Mutations in a nanobody directed at a Fusobacteriaceae DNA polymerase beta domain protein

The starting nanobody covered a largely hydrophobic helical face of the target, the DNA polymerase beta domain protein region, and neighbouring strands bearing acidic side chains. Every structure and effect reported here was computed rather than measured.

Target: MINLRKINLLRDKLQILYNAERVYVFGSYAWGEPTEDSDLDILVISNKFKELSLGKRIAKATDILFDLDFPVDLVVETSEEFNLSKNTRGSLESYVDSKGVVLHG

Starting nanobody: QVQLVESGGGLAKPGGSLRLSCVATGTLSRRNFMGWYRQAPGKDRELVAEIVIGRPAFYADSVKGRFTISRDDAKNAVYLQMSDLKSEDTAVYYCNILDFNYPESGFTMDEYWGQGTRVTVSS

The predicted pose of the binder on its target:
Amino acid sequence: MINLRKINLLRDKLQILYNAERVYVFGSYAWGEPTEDSDLDILVISNKFKELSLGKRIAKATDILFDLDFPVDLVVETSEEFNLSKNTRGSLESYVDSKGVVLHG
Amino acid sequence: QVQLVESGGGLAKPGGSLRLSCVATGTLSRRNFMGWYRQAPGKDRELVAEIVIGRPAFYADSVKGRFTISRDDAKNAVYLQMSDLKSEDTAVYYCNILDFNYPESGFTMDEYWGQGTRVTVSS
Repeated sequence: MINLRKINLLRDKLQILYNAERVYVFGSYAWGEPTEDSDLDILVISNKFKELSLGKRIAKATDILFDLDFPVDLVVETSEEFNLSKNTRGSLESYVDSKGVVLHG
Repeated sequence: QVQLVESGGGLAKPGGSLRLSCVATGTLSRRNFMGWYRQAPGKDRELVAEIVIGRPAFYADSVKGRFTISRDDAKNAVYLQMSDLKSEDTAVYYCNILDFNYPESGFTMDEYWGQGTRVTVSS
């Protein structure tokens, strides 16, 4: 089970890497009952690397994520991408905006 | 080992349509991003569109409303439906897959590229 200290250390590394405007936890760690097998779901809002595909933005964190002893699902979006998508009912971004736990920003 | 095979390129007139296909051999993990890039003569390779399961597709501004990316996971395939083609769409189009592996601990990523398929739009 991932504790808050490990989450905060990860948040700090991601914030530095992406020069993040905001970092959220979402999914079971934010609004559910996480299990031993649950991934930690993180959404980063950052305009750094905006010219890269969504997949390649995530790939920038490979070294950070490789060293963890727990699984993380990472999403990296620009401010514009997040703000546009959160207006769609049922979108991930709408749930993150309303129920996500803010770690930074 | 994953290999990508593109098809569907060719010659089109302005306003015309083409459908690009890319089929991956081998096994992909549960989380992968499939996409199309293009490289016009004398230009850098640029992202055209990308799709991952469960998320809306991403499109470059220059192709929004004209191109549609889709995937068929049963076939390990990704498609690009190109409509209302313009001369500036002339390029070599490359299939790209980013495959994210989540073992019991850790994280790795493999990247695959196709050989490219040429699209020429001319009057």

Numbering is sequential along each chain, not by an antibody scheme. Residues belong to the binder unless labelled as the target's. Each mutant was compared with the parent sequence, the best design so far, and mutations were kept only where stated. Because they came in groups, individual contributions are inferred.

1. R55S, N96S and F100Y altered Arg55 (CDR2), salt-bridged to target Glu77 and Glu93; Asn96, grazing target Lys56; and Phe100 (CDR3), against target Gly55, Ile58 and Ala59. The predicted outcome was a loss of binding. Tyr100 hydrogen-bonded to the backbone of target Val72 and Leu74, but neither serine held a contact, and the missing salt bridges probably outweighed this.

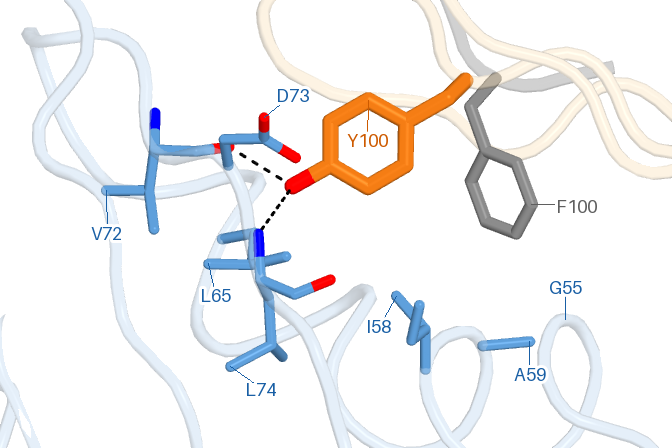
F100Y (old side chain gray, new orange) with target Gly55, Ile58, Ala59, Val72 and Leu74 (blue). Here and below, any dashes link polar atoms that lie close in one sampled model; the description keeps to bonds found in a majority of the models.

2. R30I, R31F and S105Q replaced Arg31 (CDR1), which bound target Asp73 and the Leu74 backbone, and two residues without steady contacts. The predicted advantage in binding went to the parent sequence. Gln105 brushed target Phe66, while Ile30 and Phe31 held nothing, probably because hydrocarbons cannot pair with a carboxylate.

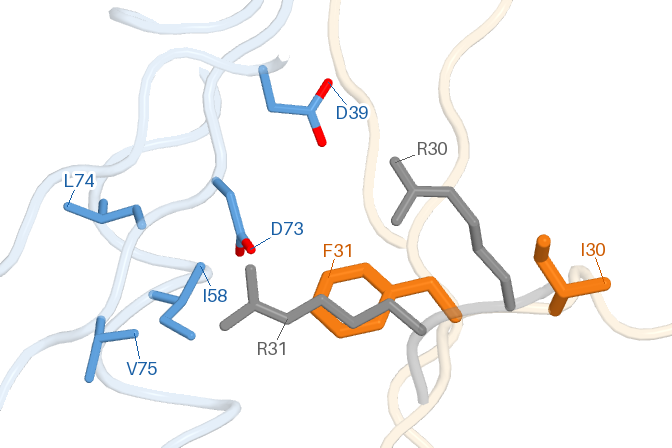
R31F and R30I near target Asp39, Asp73 and Leu74.

3. R30K, G106N and F107L changed the unengaged Arg30; Gly106, skimming target Leu65, Phe66 and Leu68; and Phe107, against target Thr62 and Leu65. Affinity was estimated to be lower than that of the parent sequence. Asn106 met target Phe66 and Leu107 kept only target Leu65. A side chain at 106 may have restricted the loop.

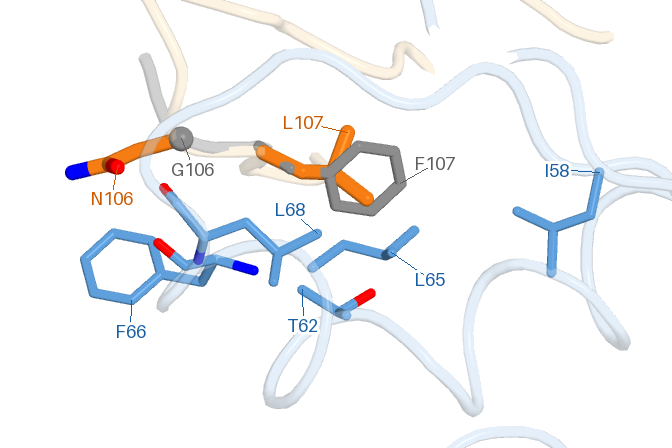
F107L and G106N near target Thr62, Leu65 and Phe66.

4. F33M, Y102R and E111V replaced Phe33, resting on target Leu54, Gly55 and Ile58; Tyr102, grazing target Val72; and Glu111, paired with target Lys56. Predicted target engagement was sharply reduced. No reliable pose emerged; losing both a flat ring and a salt bridge was a plausible cause.

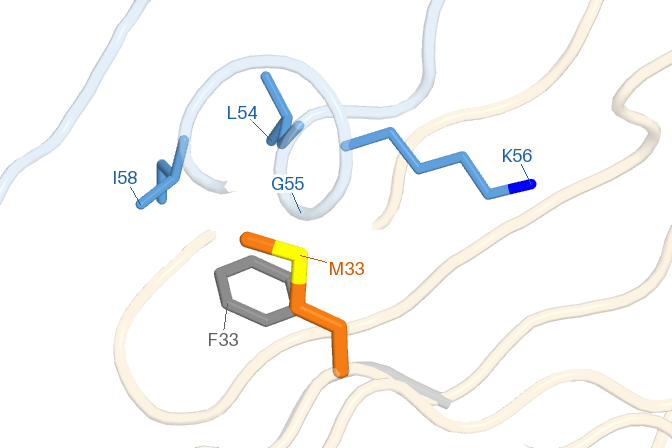
F33M overlaid on the parent pose, with target Leu54, Gly55 and Ile58.

5. L98F, F100L and S105P changed Leu98, against target Gly55 and Lys56, its helix-facing neighbour Phe100, and the free Ser105. The result was a large predicted loss of binding. The complex could not be modelled confidently; reshaping the helix contact while stiffening CDR3 may have spoiled the fit.

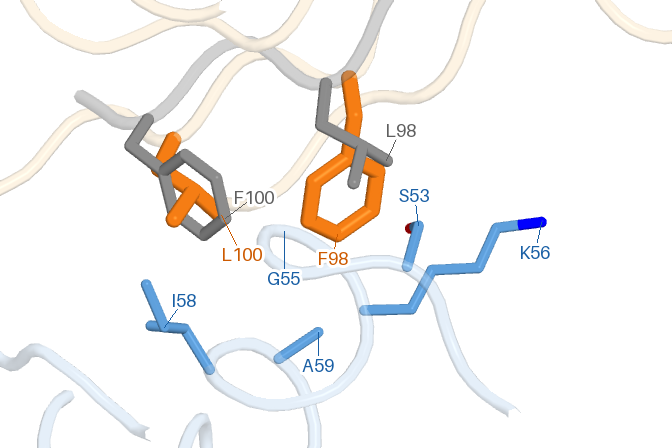
L98F and F100L near target Gly55, Lys56, Ile58 and Ala59.

6. R55D, F100I and E111L replaced the salt-bridging Arg55 and Glu111 and the ring against target Ile58. Predicted binding strongly favored the parent sequence. No dependable pose was found. In the former arrangement, Asp55 would probably have repelled target Glu77 and Glu93.

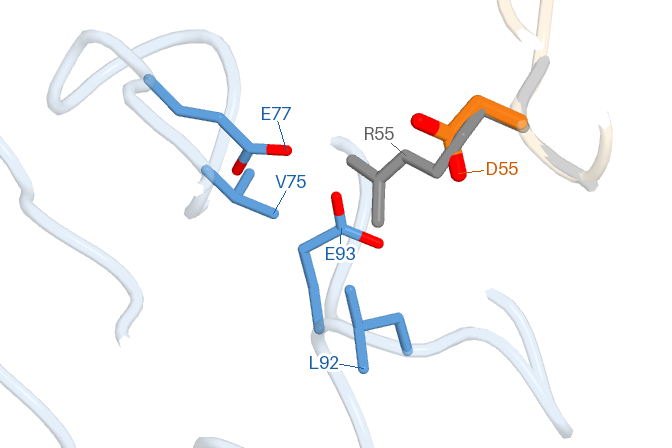
R55D overlaid on the parent pose, with target Glu77 and Glu93.

7. F33Y and M109V altered the ring on target Leu54, Gly55 and Ile58 and the methionine on target Ala59. Estimated affinity exceeded that of the parent sequence, and both mutations were kept. Both positions retained their partners. Phe100 left target Ala59, while Tyr102 settled against target Val72 and bonded to its backbone, perhaps anchoring CDR3.

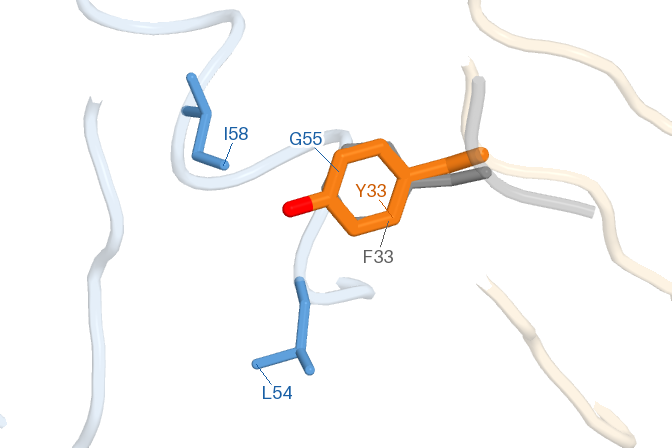
F33Y with target Leu54, Gly55 and Ile58.

8. Y33F, Y102L and E111D reverted the helix-facing Tyr33, replaced Tyr102 on target Pro71 and Val72, and shortened the partner of target Lys56. Modelled engagement was reduced. Phe33 and Asp111 preserved their contacts but Leu102 made none, suggesting that the tyrosine's packing and hydrogen bond mattered.

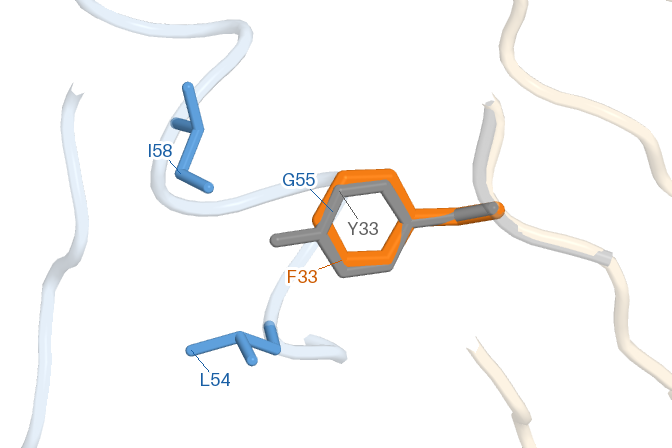
Y33F with target Leu54, Gly55 and Ile58.

9. F58L, S105G and T108V changed the unengaged Phe58; Ser105, grazing target Leu68; and Thr108, against target Phe66. The outcome was a predicted gain in binding, and all three were kept. Leu58 reached target Leu54, Gly105 skimmed target Leu68 to Pro71, and Val108 lost contact. Arg30 and Tyr102 both engaged target Asp73, although Tyr102 stopped packing against target Val72. Added hydrophobic contact and loop flexibility probably helped.

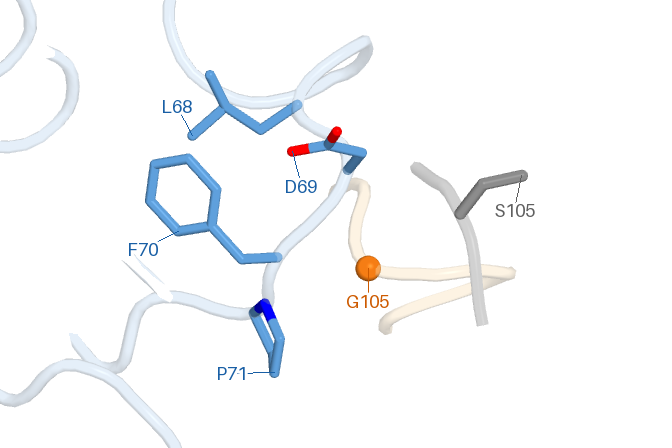
S105G, with the old binder overlaid on the new pose, beside target Leu68 to Pro71.

10. E50L and L58M replaced Glu50, hydrogen-bonded to target Ser53 and the Leu54 and Gly55 backbone, and Leu58, against target Leu54. The parent sequence held a wide predicted advantage. No credible pose remained, probably because leucine cannot accept hydrogen bonds at the start of the target helix.

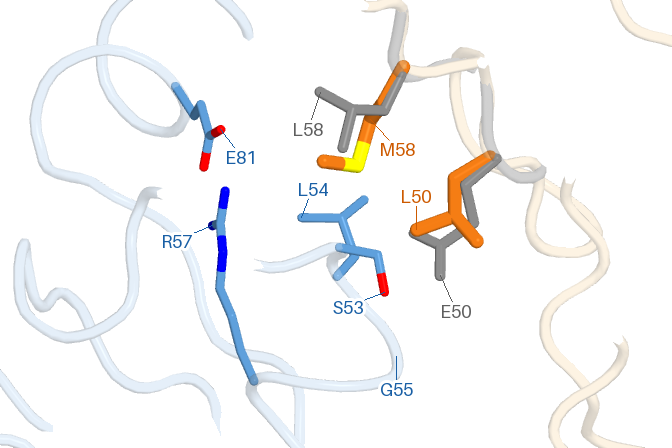
E50L and L58M overlaid on the parent pose, with target Ser53, Leu54 and Gly55.

11. I53T, E104G and F107L changed the unengaged Ile53; Glu104, brushing target Leu68 and Asp69; and Phe107, against target Thr62 and Leu65. Affinity was estimated to be higher, and all three were kept. Thr53 and Gly104 added no contacts, but Leu107 packed against target Leu65 and formed a backbone hydrogen bond with it. That bond was absent in mutant 3, so it may have required the glycine-rich loop.

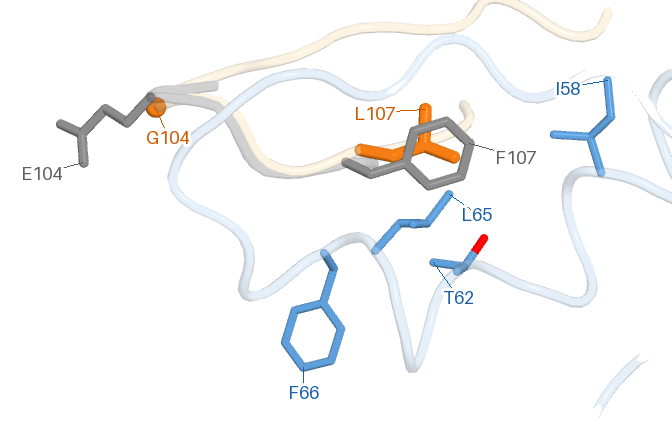
F107L and E104G near target Thr62, Leu65 and Phe66.

12. N101R, G105S and L107P replaced the free Asn101, Gly105 beside target Leu68 to Pro71, and the partner of target Leu65. Predicted engagement fell steeply. Ser105 bonded to the target Leu68 backbone, but Tyr102, Gly106 and Pro107 lost their bonds to the target backbone. Proline lacks an amide hydrogen and probably disrupted the pairing.

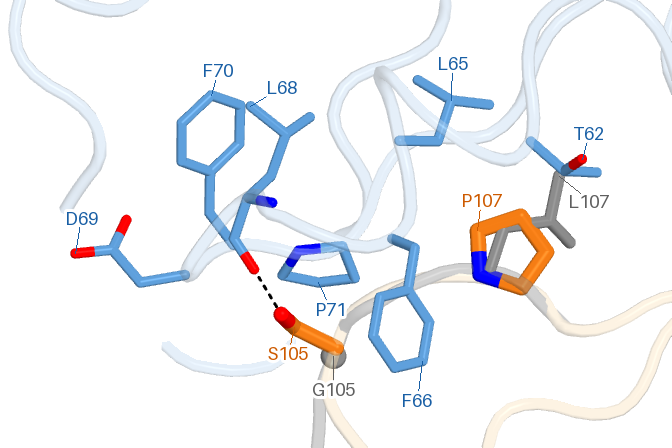
G105S and L107P along target Leu65, Leu68, Asp69 and Phe70.

13. R31K, L98H and L107F altered the residues contacting target Asp73 and Leu74, Gly55 and Lys56, and Leu65, respectively. A large loss of binding was predicted. Lys31 and His98 kept their partners, and Phe107 regained target Thr62, but backbone bonds at 106 and 107 disappeared. That loss, or polar histidine against the helix, may have been responsible.

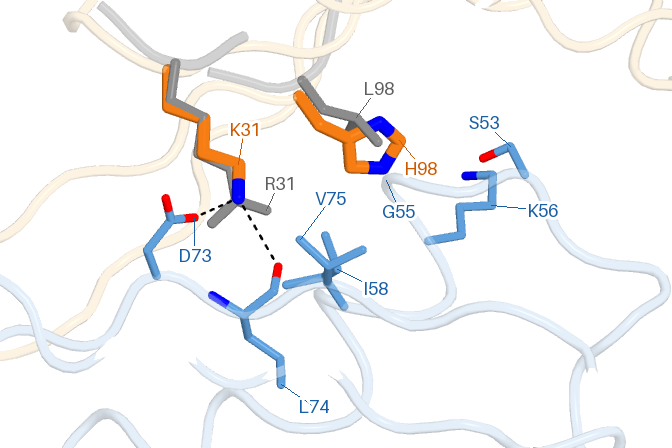
R31K and L98H near target Gly55, Lys56, Asp73 and Leu74.

14. L58V, L98F and Y102S changed the leucines on target Leu54 and on Gly55 and Lys56, and the tyrosine spanning target Pro71 to Asp73. Predicted binding favored the parent sequence. Phe98 added target Ala59 and Gly106 gained backbone bonds. However, Val58 scarcely reached target Leu54, Ser102 kept only target Pro71, and Glu111 lost its salt bridge, which together probably cost more.

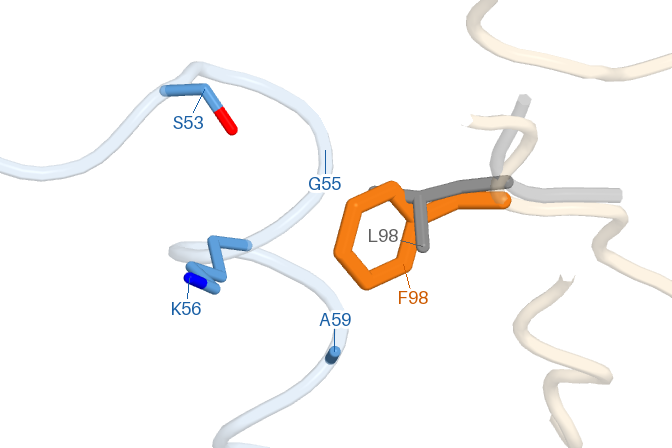
L98F with target Gly55, Lys56 and Ala59.

15. R30F, R31Q and G106P replaced Arg30, paired with target Asp39 and Asp73; Arg31, also on target Asp73; and Gly106, backbone-bonded to target Leu68. Estimated affinity was far below that of the parent sequence. Phe30 and Gln31 held nothing, Pro106 met target Phe66, and backbone bonds at 106 and 107 vanished. Both charge pairing and loop shape apparently suffered.

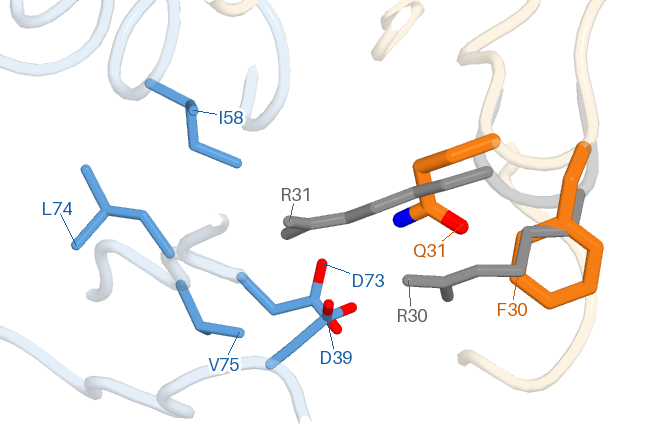
R31Q and R30F near target Asp39, Asp73 and Leu74.

16. Y33G and G105W changed the ring on target Leu54, Gly55 and Ile58 and the glycine skimming the target loop. Modelled engagement was greatly reduced. Gly33 touched nothing, probably leaving a gap. Trp105 lay against target Asp69, while Arg31 and Gly106 lost bonds to the target backbone.

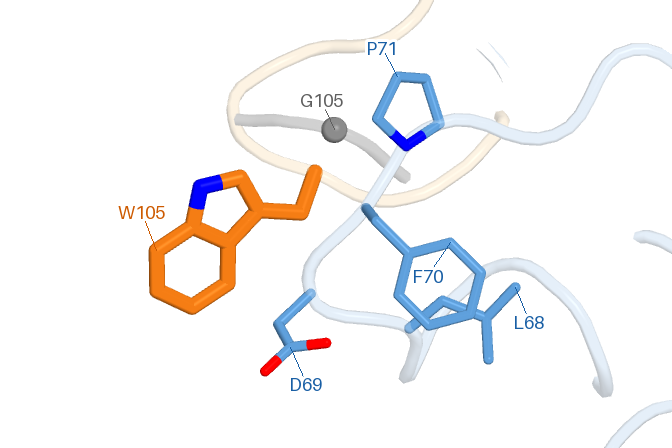
G105W beside target Leu68 to Pro71.

17. R31K, E50D and R55S altered the partners of target Asp73, of Ser53 to Gly55, and of Glu77, Leu92 and Glu93, respectively. The predicted loss of binding was large. Lys31 kept only its salt bridge, Asp50 lost the hydrogen bond to target Ser53, and Ser55 disengaged. Reach, as well as charge, seemed to matter.

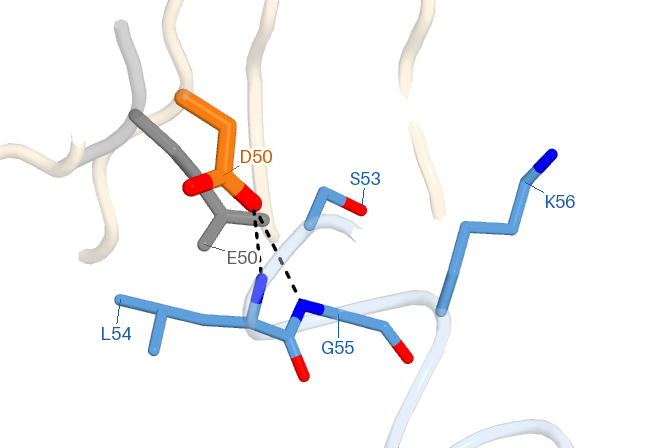
E50D with target Ser53, Leu54 and Gly55.

18. F100Q, Y102F and G105K changed Phe100 on target Gly55 and Ile58, Tyr102 on target Pro71 to Asp73, and Gly105 beside the target loop. The parent sequence was far ahead in predicted binding. Gln100 traded helix packing for a bond to the target Leu74 backbone, Phe102 kept only target Pro71, and Lys105 made glancing contacts. Losing the ring at 100 and hydroxyl at 102 probably contributed.

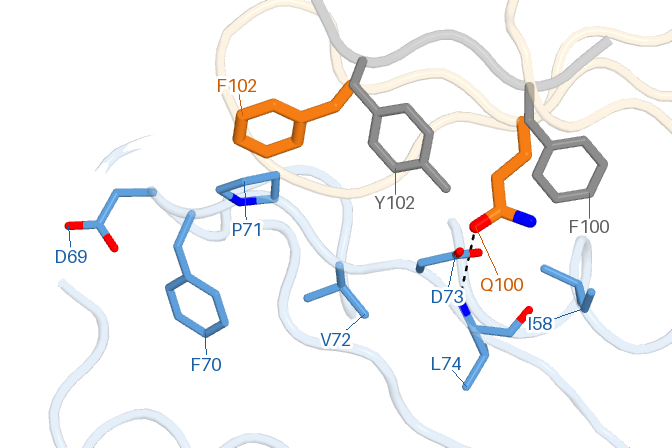
Y102F and F100Q near target Ile58 and Pro71 to Leu74.

19. G104N and G106Y replaced the glycines grazing target Leu68 and Asp69 and bonded to the target Leu68 backbone. Affinity was estimated to be much lower. Asn104 held nothing and Tyr106 lay against target Phe66, while backbone bonds at 106 and 107 were lost, suggesting that side chains hindered the loop's close approach.

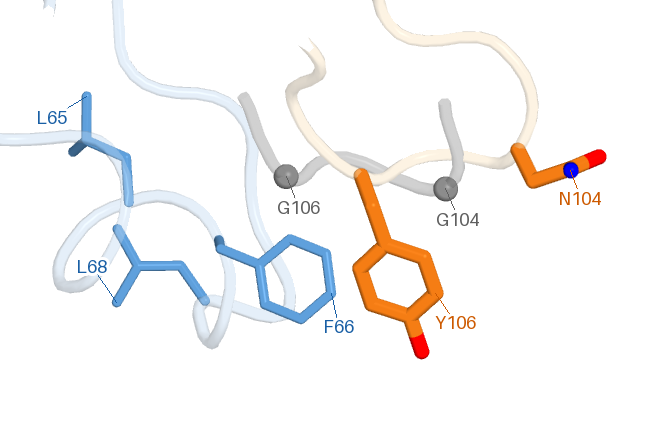
G106Y and G104N near target Leu65, Phe66 and Leu68.

The best design was mutant 11, carrying F33Y, I53T, F58L, E104G, S105G, F107L, T108V and M109V. Its interface was modelled confidently, and its predicted binding far exceeded that of the starting nanobody.

Final sequence: QVQLVESGGGLAKPGGSLRLSCVATGTLSRRNYMGWYRQAPGKDRELVAEIVTGRPALYADSVKGRFTISRDDAKNAVYLQMSDLKSEDTAVYYCNILDFNYPGGGLVVDEYWGQGTRVTVSS

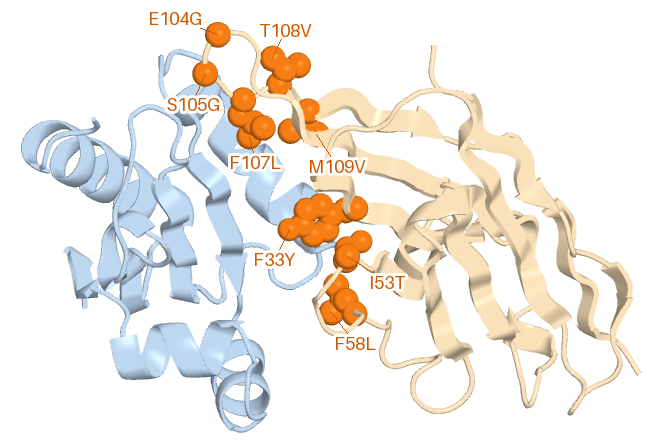
The final complex, with the target pale blue, the binder pale orange and side chains differing from the start as orange spheres.

The predictions favored hydrophobic cover from target Leu54 to Ile58, supplied by rings at 33 and 100 and leucines at 58 and 98. Around this they favored long charged side chains: Arg30 and Arg31 at target Asp73, Arg55 at target Glu77 and Glu93, Glu50 at the helix start, and Glu111 at target Lys56. Tyr102 suited target Pro71 to Asp73, and glycines at 104 to 106 followed by Leu107 suited backbone pairing with target Leu65 and Leu68. The predictions disfavored combinations that removed salt bridges, stripped rings from the helix contact, or put proline or bulky side chains in the glycine-rich stretch of CDR3.